# A minibinder against a CGNR zinc finger protein

The target is a zinc finger CGNR domain-containing protein from Micromonosporaceae.

Target: MRSGSSRSVPAAAPGRLGMVQDFLNTLHVERGTDELGNPATAYVFLPPDGPDLPPPGPEDLARLRVLRRELRARCGDGPRDDDAFADLAAQAPLRLAPGDDGPLELTPTGEGNRAVPALLLAAVYDAERDGTWSRLKICHHDGCRWVFYDESRSRTGTWCAMGICGNRTKVAAYRRRTASVSNAAAARRSSVGRPQSSASTAARR

Starting binder: GIDVEAKLEEFRRILEEEVRPRYGGDPNAFEKAALAALLEIEEAVAAAVAPLSEEEFAQLRELKYRMKQAIREGIEEIQ

Folding the sequences together gives this model.
């Protein structure tokens, strides 16, 4: 049944941007976990028919964490570091090659684990050119920070498509105004939200 | 290696026996609870087989992909 078009379910981004969205969501702010913190789970964002890759090493993981940080910042999650981003891009060379359908495509020139940042950046480059990159957004609720694809016609969505995040914010604000014996600060030390510090520490702490 | 089919069956059982009874009236709550269960299975599998062979590494990617598809199917059944 398609009437009403699943407005309450987060949409997956189209094409290779869906892989980028999954990559950005390897950081699970609400849970306090990070799939890039473990070589075994680091590539779960890659589609199953993607390249055969060995497990990443520490330097591969470090590069991916920086790339994730910078791409998330460009979706609205924290400060940008343009020098770090430029350094990553400089180390992720791409070449033009004919695609299966004939149009030229950007493809990584490197192989193995070293090609993964380039693969992600090529997908971002394509999404910037076709206008879909700007629809990839960060949920503004600090405890959520989920990366969602904004399918709204006006491109003005500010909450993830789950809807729950917006309701949770309103309930928390209501509870603060009506007073509480065990307040949100006590609950927050258990991981409801981070203490105003950076989201980059969620995986290790 | 990883028994992907057995883990996927375990996940589907969790969706039907634990997640849907509690959250099947709200697709957003269903998805959130299902994702938490997915991550628990993923973490347990990764811990149980460390260090992973290249085959197991690929199997873990396959498992997550198929669990995500199962979540999407479960949401469509609610709607």
């Amino acid at each position: 049944m398609r009437s009403g078009s699943s407005r309450s379910v987060p949409a997956a981004a189209p094409g290779r941007l869906g892989m980028v969205q999954d990559f950005l969501n390897t950081l699970h702010v609400e849970r306090g976990t990070d799939e890039l913190g473990n070589p075994a789970t680091a590539y779960v964002f890659l589609p199953p028919d993607g390249p055969d890759l060995p497990p990443p090493g520490p330097e591969d993981l470090a590069r991916l964490r920086v790339l994730r940080r910078e791409l998330r910042a460009r979706c609205g999650d924290g400060p940008r570091d343009d020098d770090a981003f430029a350094d990553l891009a400089a180390q992720a060379p791409l070449r033009l090659a004919p695609g299966d359908d004939g149009p030229l495509e950007l493809t990584p020139t490197g192989e193995g684990n070293r090609a993964v940042p380039a693969l992600l950046l090529a997908a971002v480059y394509d999404a910037e050119r076709d206008g879909t990159w700007s629809r990839l957004k960060i949920c503004h609720h600090d405890g959520c920070r989920w990366v969602f694809y904004d399918e709204s016609r006006s491109r003005t969505g500010t909450w993830c498509a789950m809807g729950i995040c917006g309701n949770r914010t309103k309930v928390a604000a209501y509870r603060r105004r009506t007073a509480s014996v065990s307040n949100a600060a006590a609950a927050r030390r258990s991981s409801v939200g981070r203490p105003q510090s950076s989201a980059s520490t969620a995986a290790r702490r | 290696g990883i028994d992907v089919e057995a883990k996927l069956e375990e996940f589907r059982r969790i969706l039907e026996e634990e997640v849907r009874p509690r959250y099947g009236g709200d697709p957003n709550a269903f998805e959130k609870a299902a994702l938490a269960a997915l991550l628990e299975i993923e973490e347990a599998v990764a811990a149980a087989v460390a260090p992973l062979s290249e085959e197991e590494f690929a199997q873990l990617r396959e498992l997550k992909y198929r669990m995500k598809q199962a979540i999407r199917e479960g949401i469509e059944e609610i709607q």

All structures and binding effects described here are predicted, not measured.

## Helix 3 and the preceding loop

Candidate 1 makes the binder edits E31->S, L52->M, R61->Y and K64->Y. In the parent, the best design so far, E31 grazes the target, L52 touches target A40, R61 contacts target Y43 and P51, and K64 pairs with target E35. In silico, this looks like a wash, so the parent stays. The binder docks differently: S31 hydrogen-bonds to the target A40 backbone, Y61 meets target V9 and A12, and Y64 meets target P48. These contacts may offset those lost.

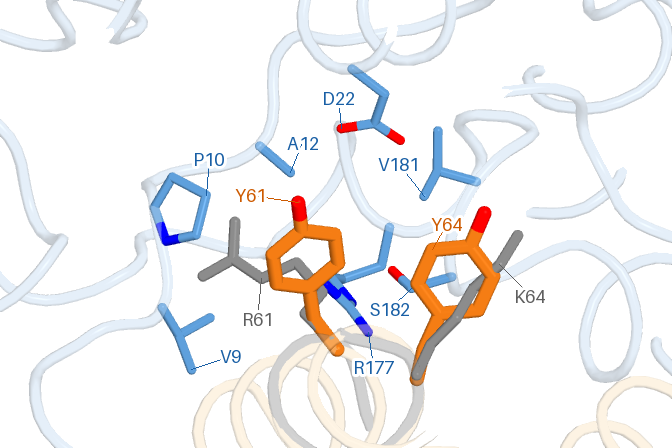
R61->Y and K64->Y near target V9, A12 and D22, with old side chains gray, new ones orange and target residues blue. The close-ups each come from a single predicted structure, whose polar contacts are dashed; a bond that most other predictions lack is treated as absent in the text.

Candidate 2 carries L52->K, R61->M and Q79->N, replacing residues that touch target A40, Y43 and S8, respectively. After these edits, the binder is predicted to lose much affinity. No reliable pose emerges. Methionine cannot reproduce arginine's hydrogen bond to the target P51 backbone, which may contribute.

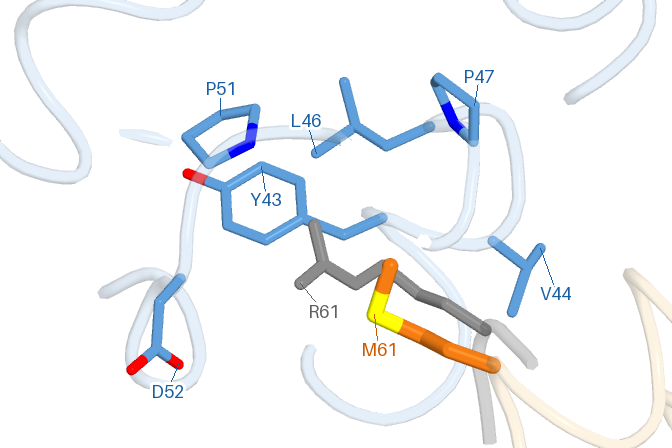
R61->M near target Y43, P47 and P51.

## The polar residues of helix 2

Candidate 3 combines P27->Y, E42->S, E43->Y and Y65->M. P27 grazes target V9, E42 lies against target E35, T41 and V44, E43 pairs with target R31, and Y65 touches target P48. The computed result is a large loss of binding. In a shifted pose, Y27 reaches target V9 and A11, and the binder's Y43 reaches target T33, D34 and T41. Salt bridges to target E30, R31 and E35 disappear, probably outweighing a new one to target D52.

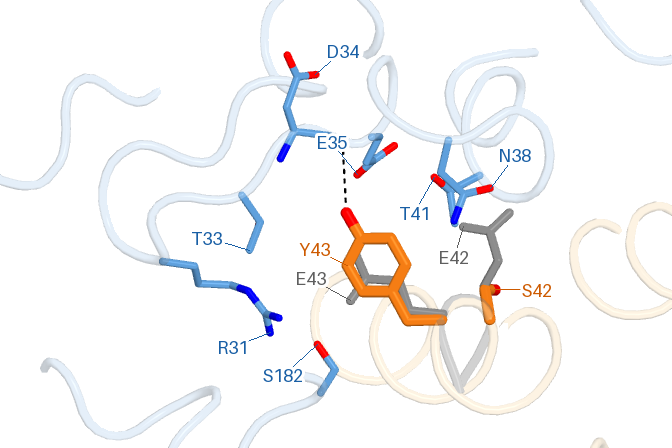
E43->Y and E42->S near target R31, T33 and T41.

Candidate 4 makes A29->V, E43->Y and L60->F. A29 grazes target I164, E43 pairs with target R31, and L60 rests on target A40 and T41. Binding is expected to decrease. V29 now leans on target I164 and F60 keeps leucine's partners, while the new tyrosine trades the salt bridge for target T33. That lost charge pair is the likeliest cost.

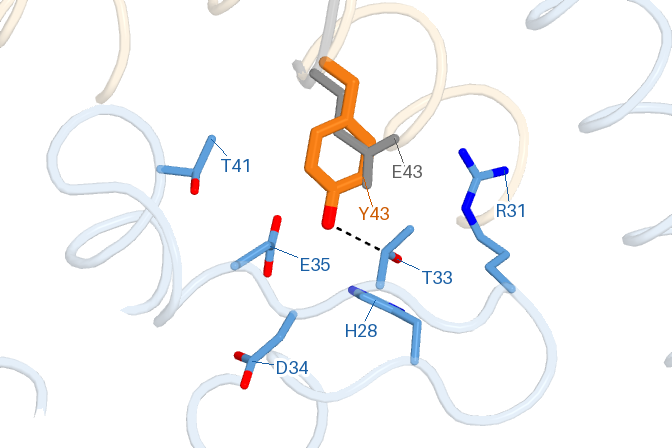
E43->Y near target R31 and T33.

Candidate 5 carries N28->Y, E42->R and R61->V, at positions touching target M162, E35 and Y43, respectively. Compared with the parent, it gives far looser modelled binding, with no dependable pose. Arginine might complement target E35, but any benefit could be swamped by bulk at 28 or lost reach at 61.

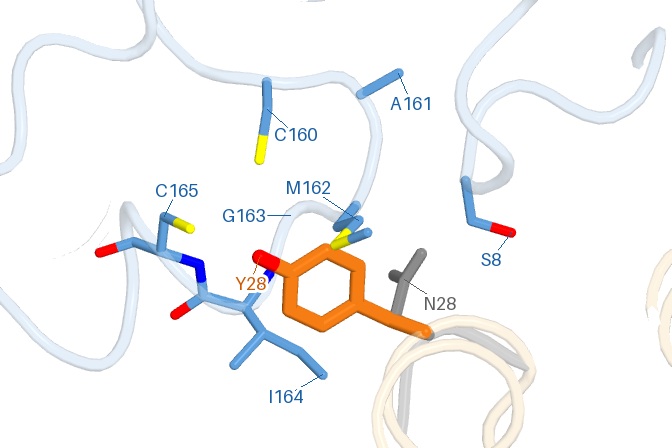
N28->Y, overlaid on the parent's pose, near target M162 and I164.

Candidate 6 makes N28->L, E42->Y and E43->Q, where the parent contacts target M162, E35 and R31, respectively. The predicted verdict is strongly destabilizing for binding. The binder's placement is uncertain, though neutral glutamine cannot preserve the salt bridge to target R31.

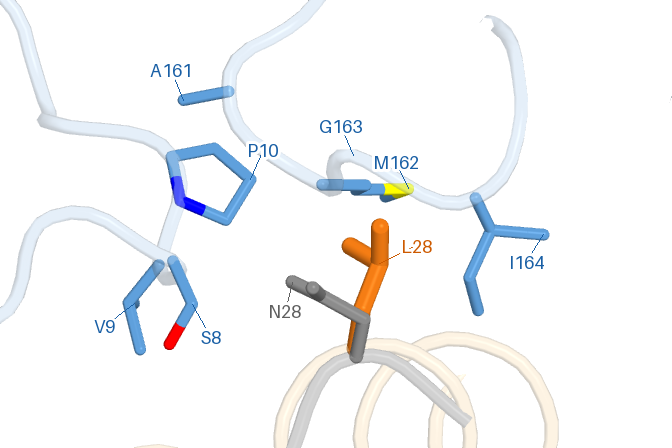
N28->L, overlaid on the parent's pose, near target A161 and M162.

## Across both contact helices

Candidate 7 combines E31->I, E43->K, L52->R and F57->W. E31 grazes the target, E43 pairs with target R31, and L52 and F57 share target A40, with F57 also covering target Y43 and P54 to P56. In silico, this looks like a major downgrade. No clear pose forms; repulsion between lysine and target R31 is one plausible cause.

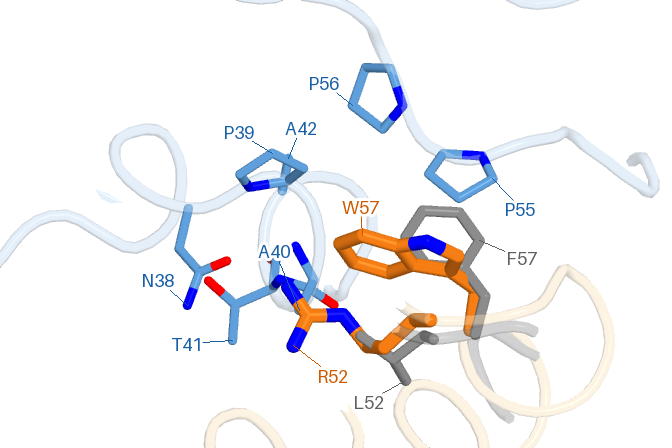
F57->W and L52->R, overlaid on the parent's pose, near target A40 and P55.

Candidate 8 carries E42->N, R61->I, I75->W and Q79->Y, replacing contacts with target E35, Y43, V9 and S8, respectively. Afterward, predicted affinity falls far below the parent's. Without a trustworthy pose, the cause cannot be assigned.

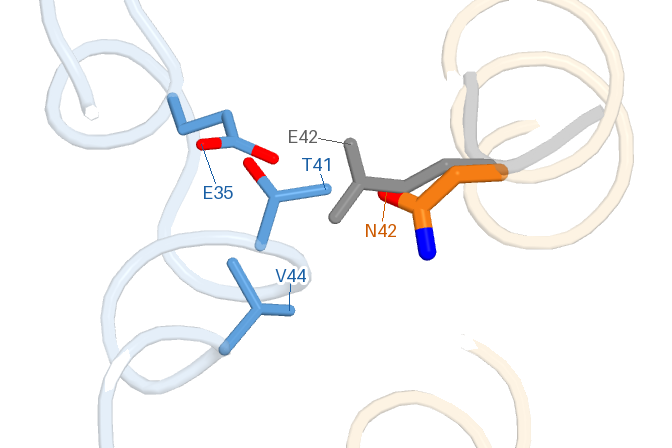
E42->N, overlaid on the parent's pose, near target E35, T41 and V44.

Candidate 9 makes R61->H, K68->Y and I75->L. R61 reaches target Y43 and P51, K68 pairs with target D22, and I75 touches target V9. The computed result is a large loss of binding. Docking is unresolved, perhaps because helix 3 gives up two long, positive side chains that made polar contacts.

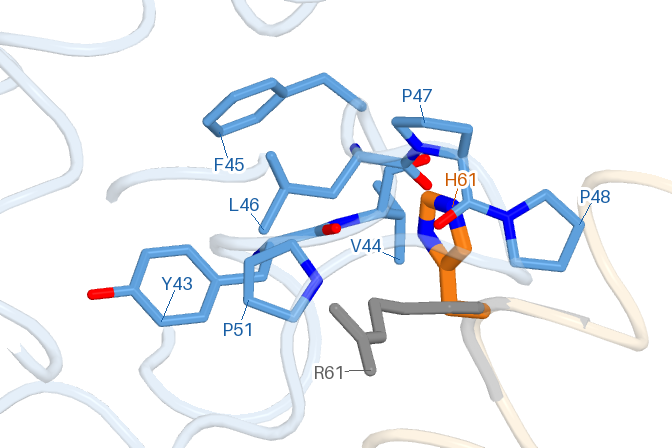
R61->H, overlaid on the parent's pose, near target Y43 and P51.

Candidate 10 combines E31->L, A36->L, L52->R and L60->S. E31 and A36 only brush the target, whereas both leucines rest on target A40. Binding is expected to decrease sharply. No convincing pose appears; polar replacements may poorly suit the patch those leucines covered.

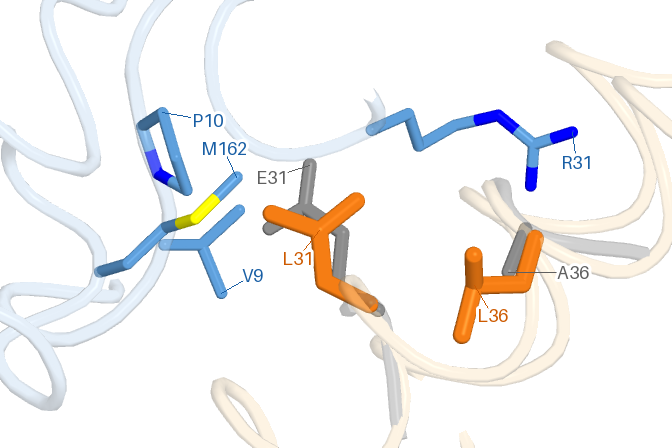
E31->L and A36->L, overlaid on the parent's pose, near target P10, R31 and M162.

Candidate 11 carries E31->V, L39->M, E54->R and K68->Y. Both glutamates make glancing contacts, L39 lies against target H28 and R31, and K68 pairs with target D22. These edits produce far looser modelled binding. The pose is again uncertain. Losing the lysine's salt bridge, as in candidate 9, is a possible cause.

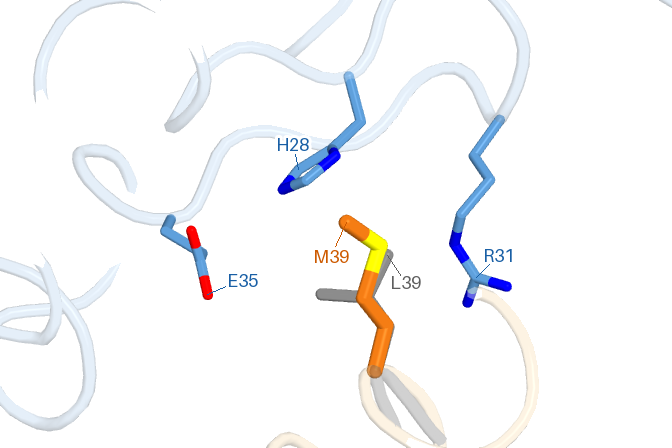
L39->M, overlaid on the parent's pose, near target H28, R31 and E35.

Candidate 12 makes E42->Y, R61->Y and Y65->L, at positions touching target E35, Y43 and P48, respectively. The prediction rates this strongly destabilizing for binding, and offers no reliable pose. Candidate 1 tolerates the same R61->Y in a different docking arrangement, so the accompanying edits probably matter.

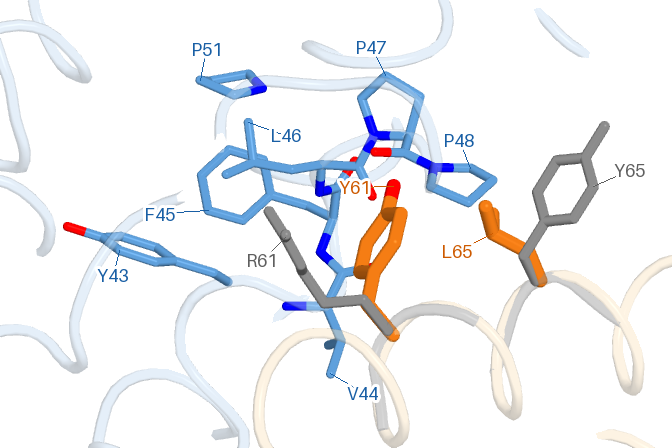
R61->Y and Y65->L, overlaid on the parent's pose, near target Y43 and P48.

## Around target A40 and V44

Candidate 13 combines L60->F, K64->A and I75->K. L60 rests on target A40 and T41, K64 contacts target E35 and V44, and I75 touches target V9. In silico, this looks like an upgrade, and it becomes the parent. The pose shifts: F60 extends its contacts to target V44, A64 keeps that same neighbor but loses the salt bridge, and K75 hydrogen-bonds to the target P10 backbone. F60 does not reach target V44 in candidate 4, so shortening residue 64 may make room for the ring, though no edit is isolated.

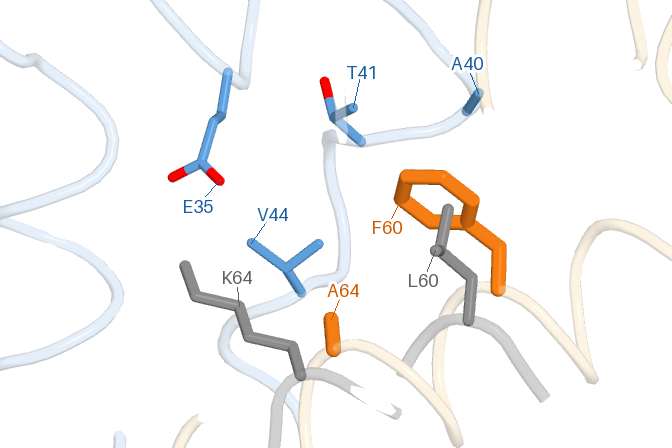
L60->F and K64->A near target E35, A40, T41 and V44.

## The target's R31 loop and proline-rich stretch

Candidate 14 makes N28->G, K32->Q, A36->F and E40->D. In the current parent, N28 contacts target A161 and M162, K32 pairs with target E30, and A36 and E40 merely brush target R31. After these edits, the binder is predicted to gain affinity, and all four carry forward. With another shift, F36 lies against target H28, E30 and R31, D40 forms a salt bridge with target R31, and Q32 hydrogen-bonds to target E30. Fuller engagement of this loop plausibly outweighs the contacts given up by G28.

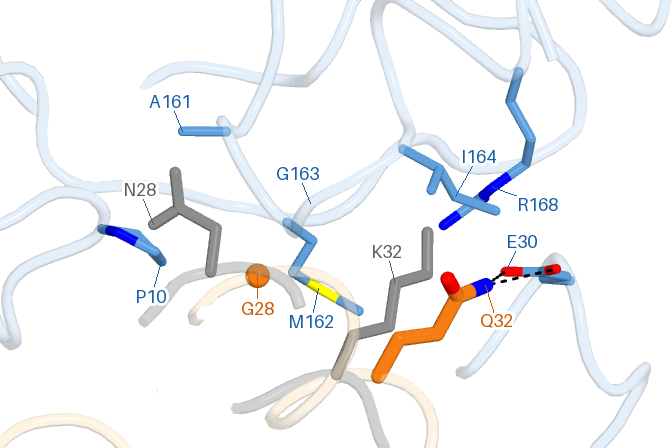
K32->Q and N28->G near target E30, M162 and I164.

Candidate 15 carries E31->A, S53->T, F57->L and K75->V. E31 grazes the target, S53 has no steady partner, F57 spans target A40, Y43 and L53 to P56, and K75 bonds to target P10. The computed result is a gain in binding, making this the parent. L57 keeps only target A40 and Y43, V75 meets target V9, and A31 and T53 make little or no contact. As the pose shifts, binder L52 gains target P39 and binder E54 gains target L53. The smaller leucine may let its neighbors settle closer.

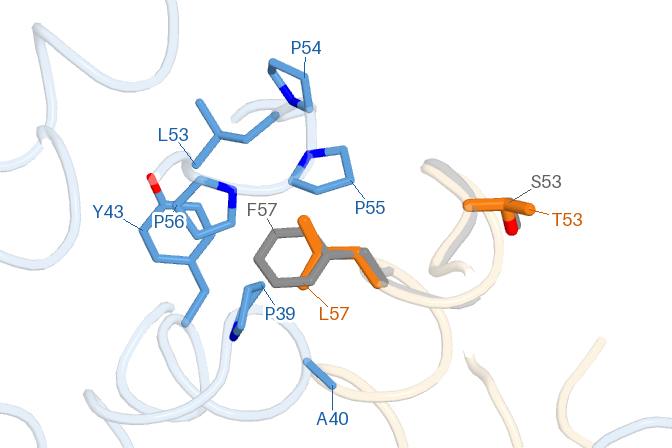
F57->L and S53->T near target A40, Y43 and P55.

Candidate 16 makes F36->W, A44->G and F60->I. F36 contacts target E30 and R31, A44 has no steady partner, and F60 covers target A40, T41 and V44. Binding is expected to stay about level, so the parent is kept. W36 adds target H28 and R175, while I60 retains only target A40. The gain and loss may cancel.

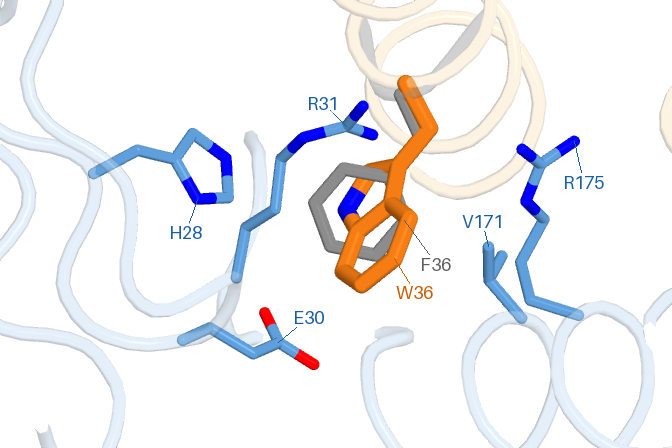
F36->W near target H28, R31 and R175.

## What the target wants

Candidate 15 is the best design, predicted to bind far better than the start. It accumulates N28->G, E31->A, K32->Q, A36->F, E40->D, S53->T, F57->L, L60->F, K64->A and I75->V.

Final binder: GIDVEAKLEEFRRILEEEVRPRYGGDPGAFAQAALFALLDIEEAVAAAVAPLTEEELAQFRELAYRMKQAIREGVEEIQ

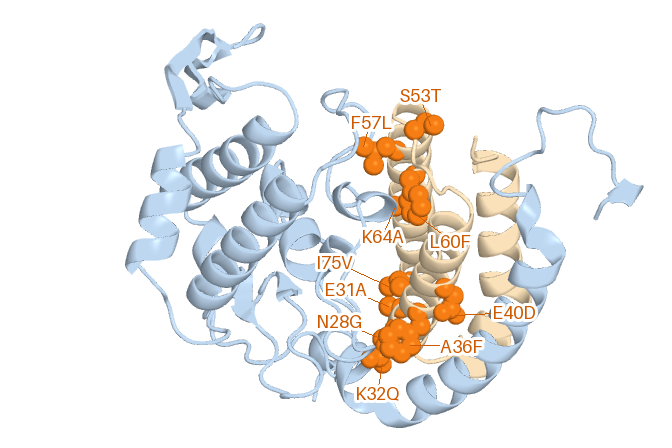
The final complex, with the target pale blue, the binder pale orange and side chains that differ from the start as orange spheres.

On helix 2, the predictions favor surrounding target R31 with an aromatic ring at binder position 36, leucine at 39 and acidic side chains at 40 and 43. Nearby, binder Q32 hydrogen-bonds to target E30, and binder L35 covers target H28 and W146.

Against target A40 to V44, they favor fitted hydrophobic side chains: leucines at 52 and 57, and phenylalanine at 60 beside a small residue at 64. Binder R61 supplies hydrogen bonds to the target backbone, Y65 covers target P48, K68 pairs with target D22, and V75 rests on target V9.

The predictions discourage replacing binder E43, R61 or K68, placing a positive charge at 52, or putting a small polar residue at 60. Every candidate replacing binder E42 also fares far worse, although it sits near the like-charged target E35. Because all edits come in groups, these preferences describe combinations more securely than single residues.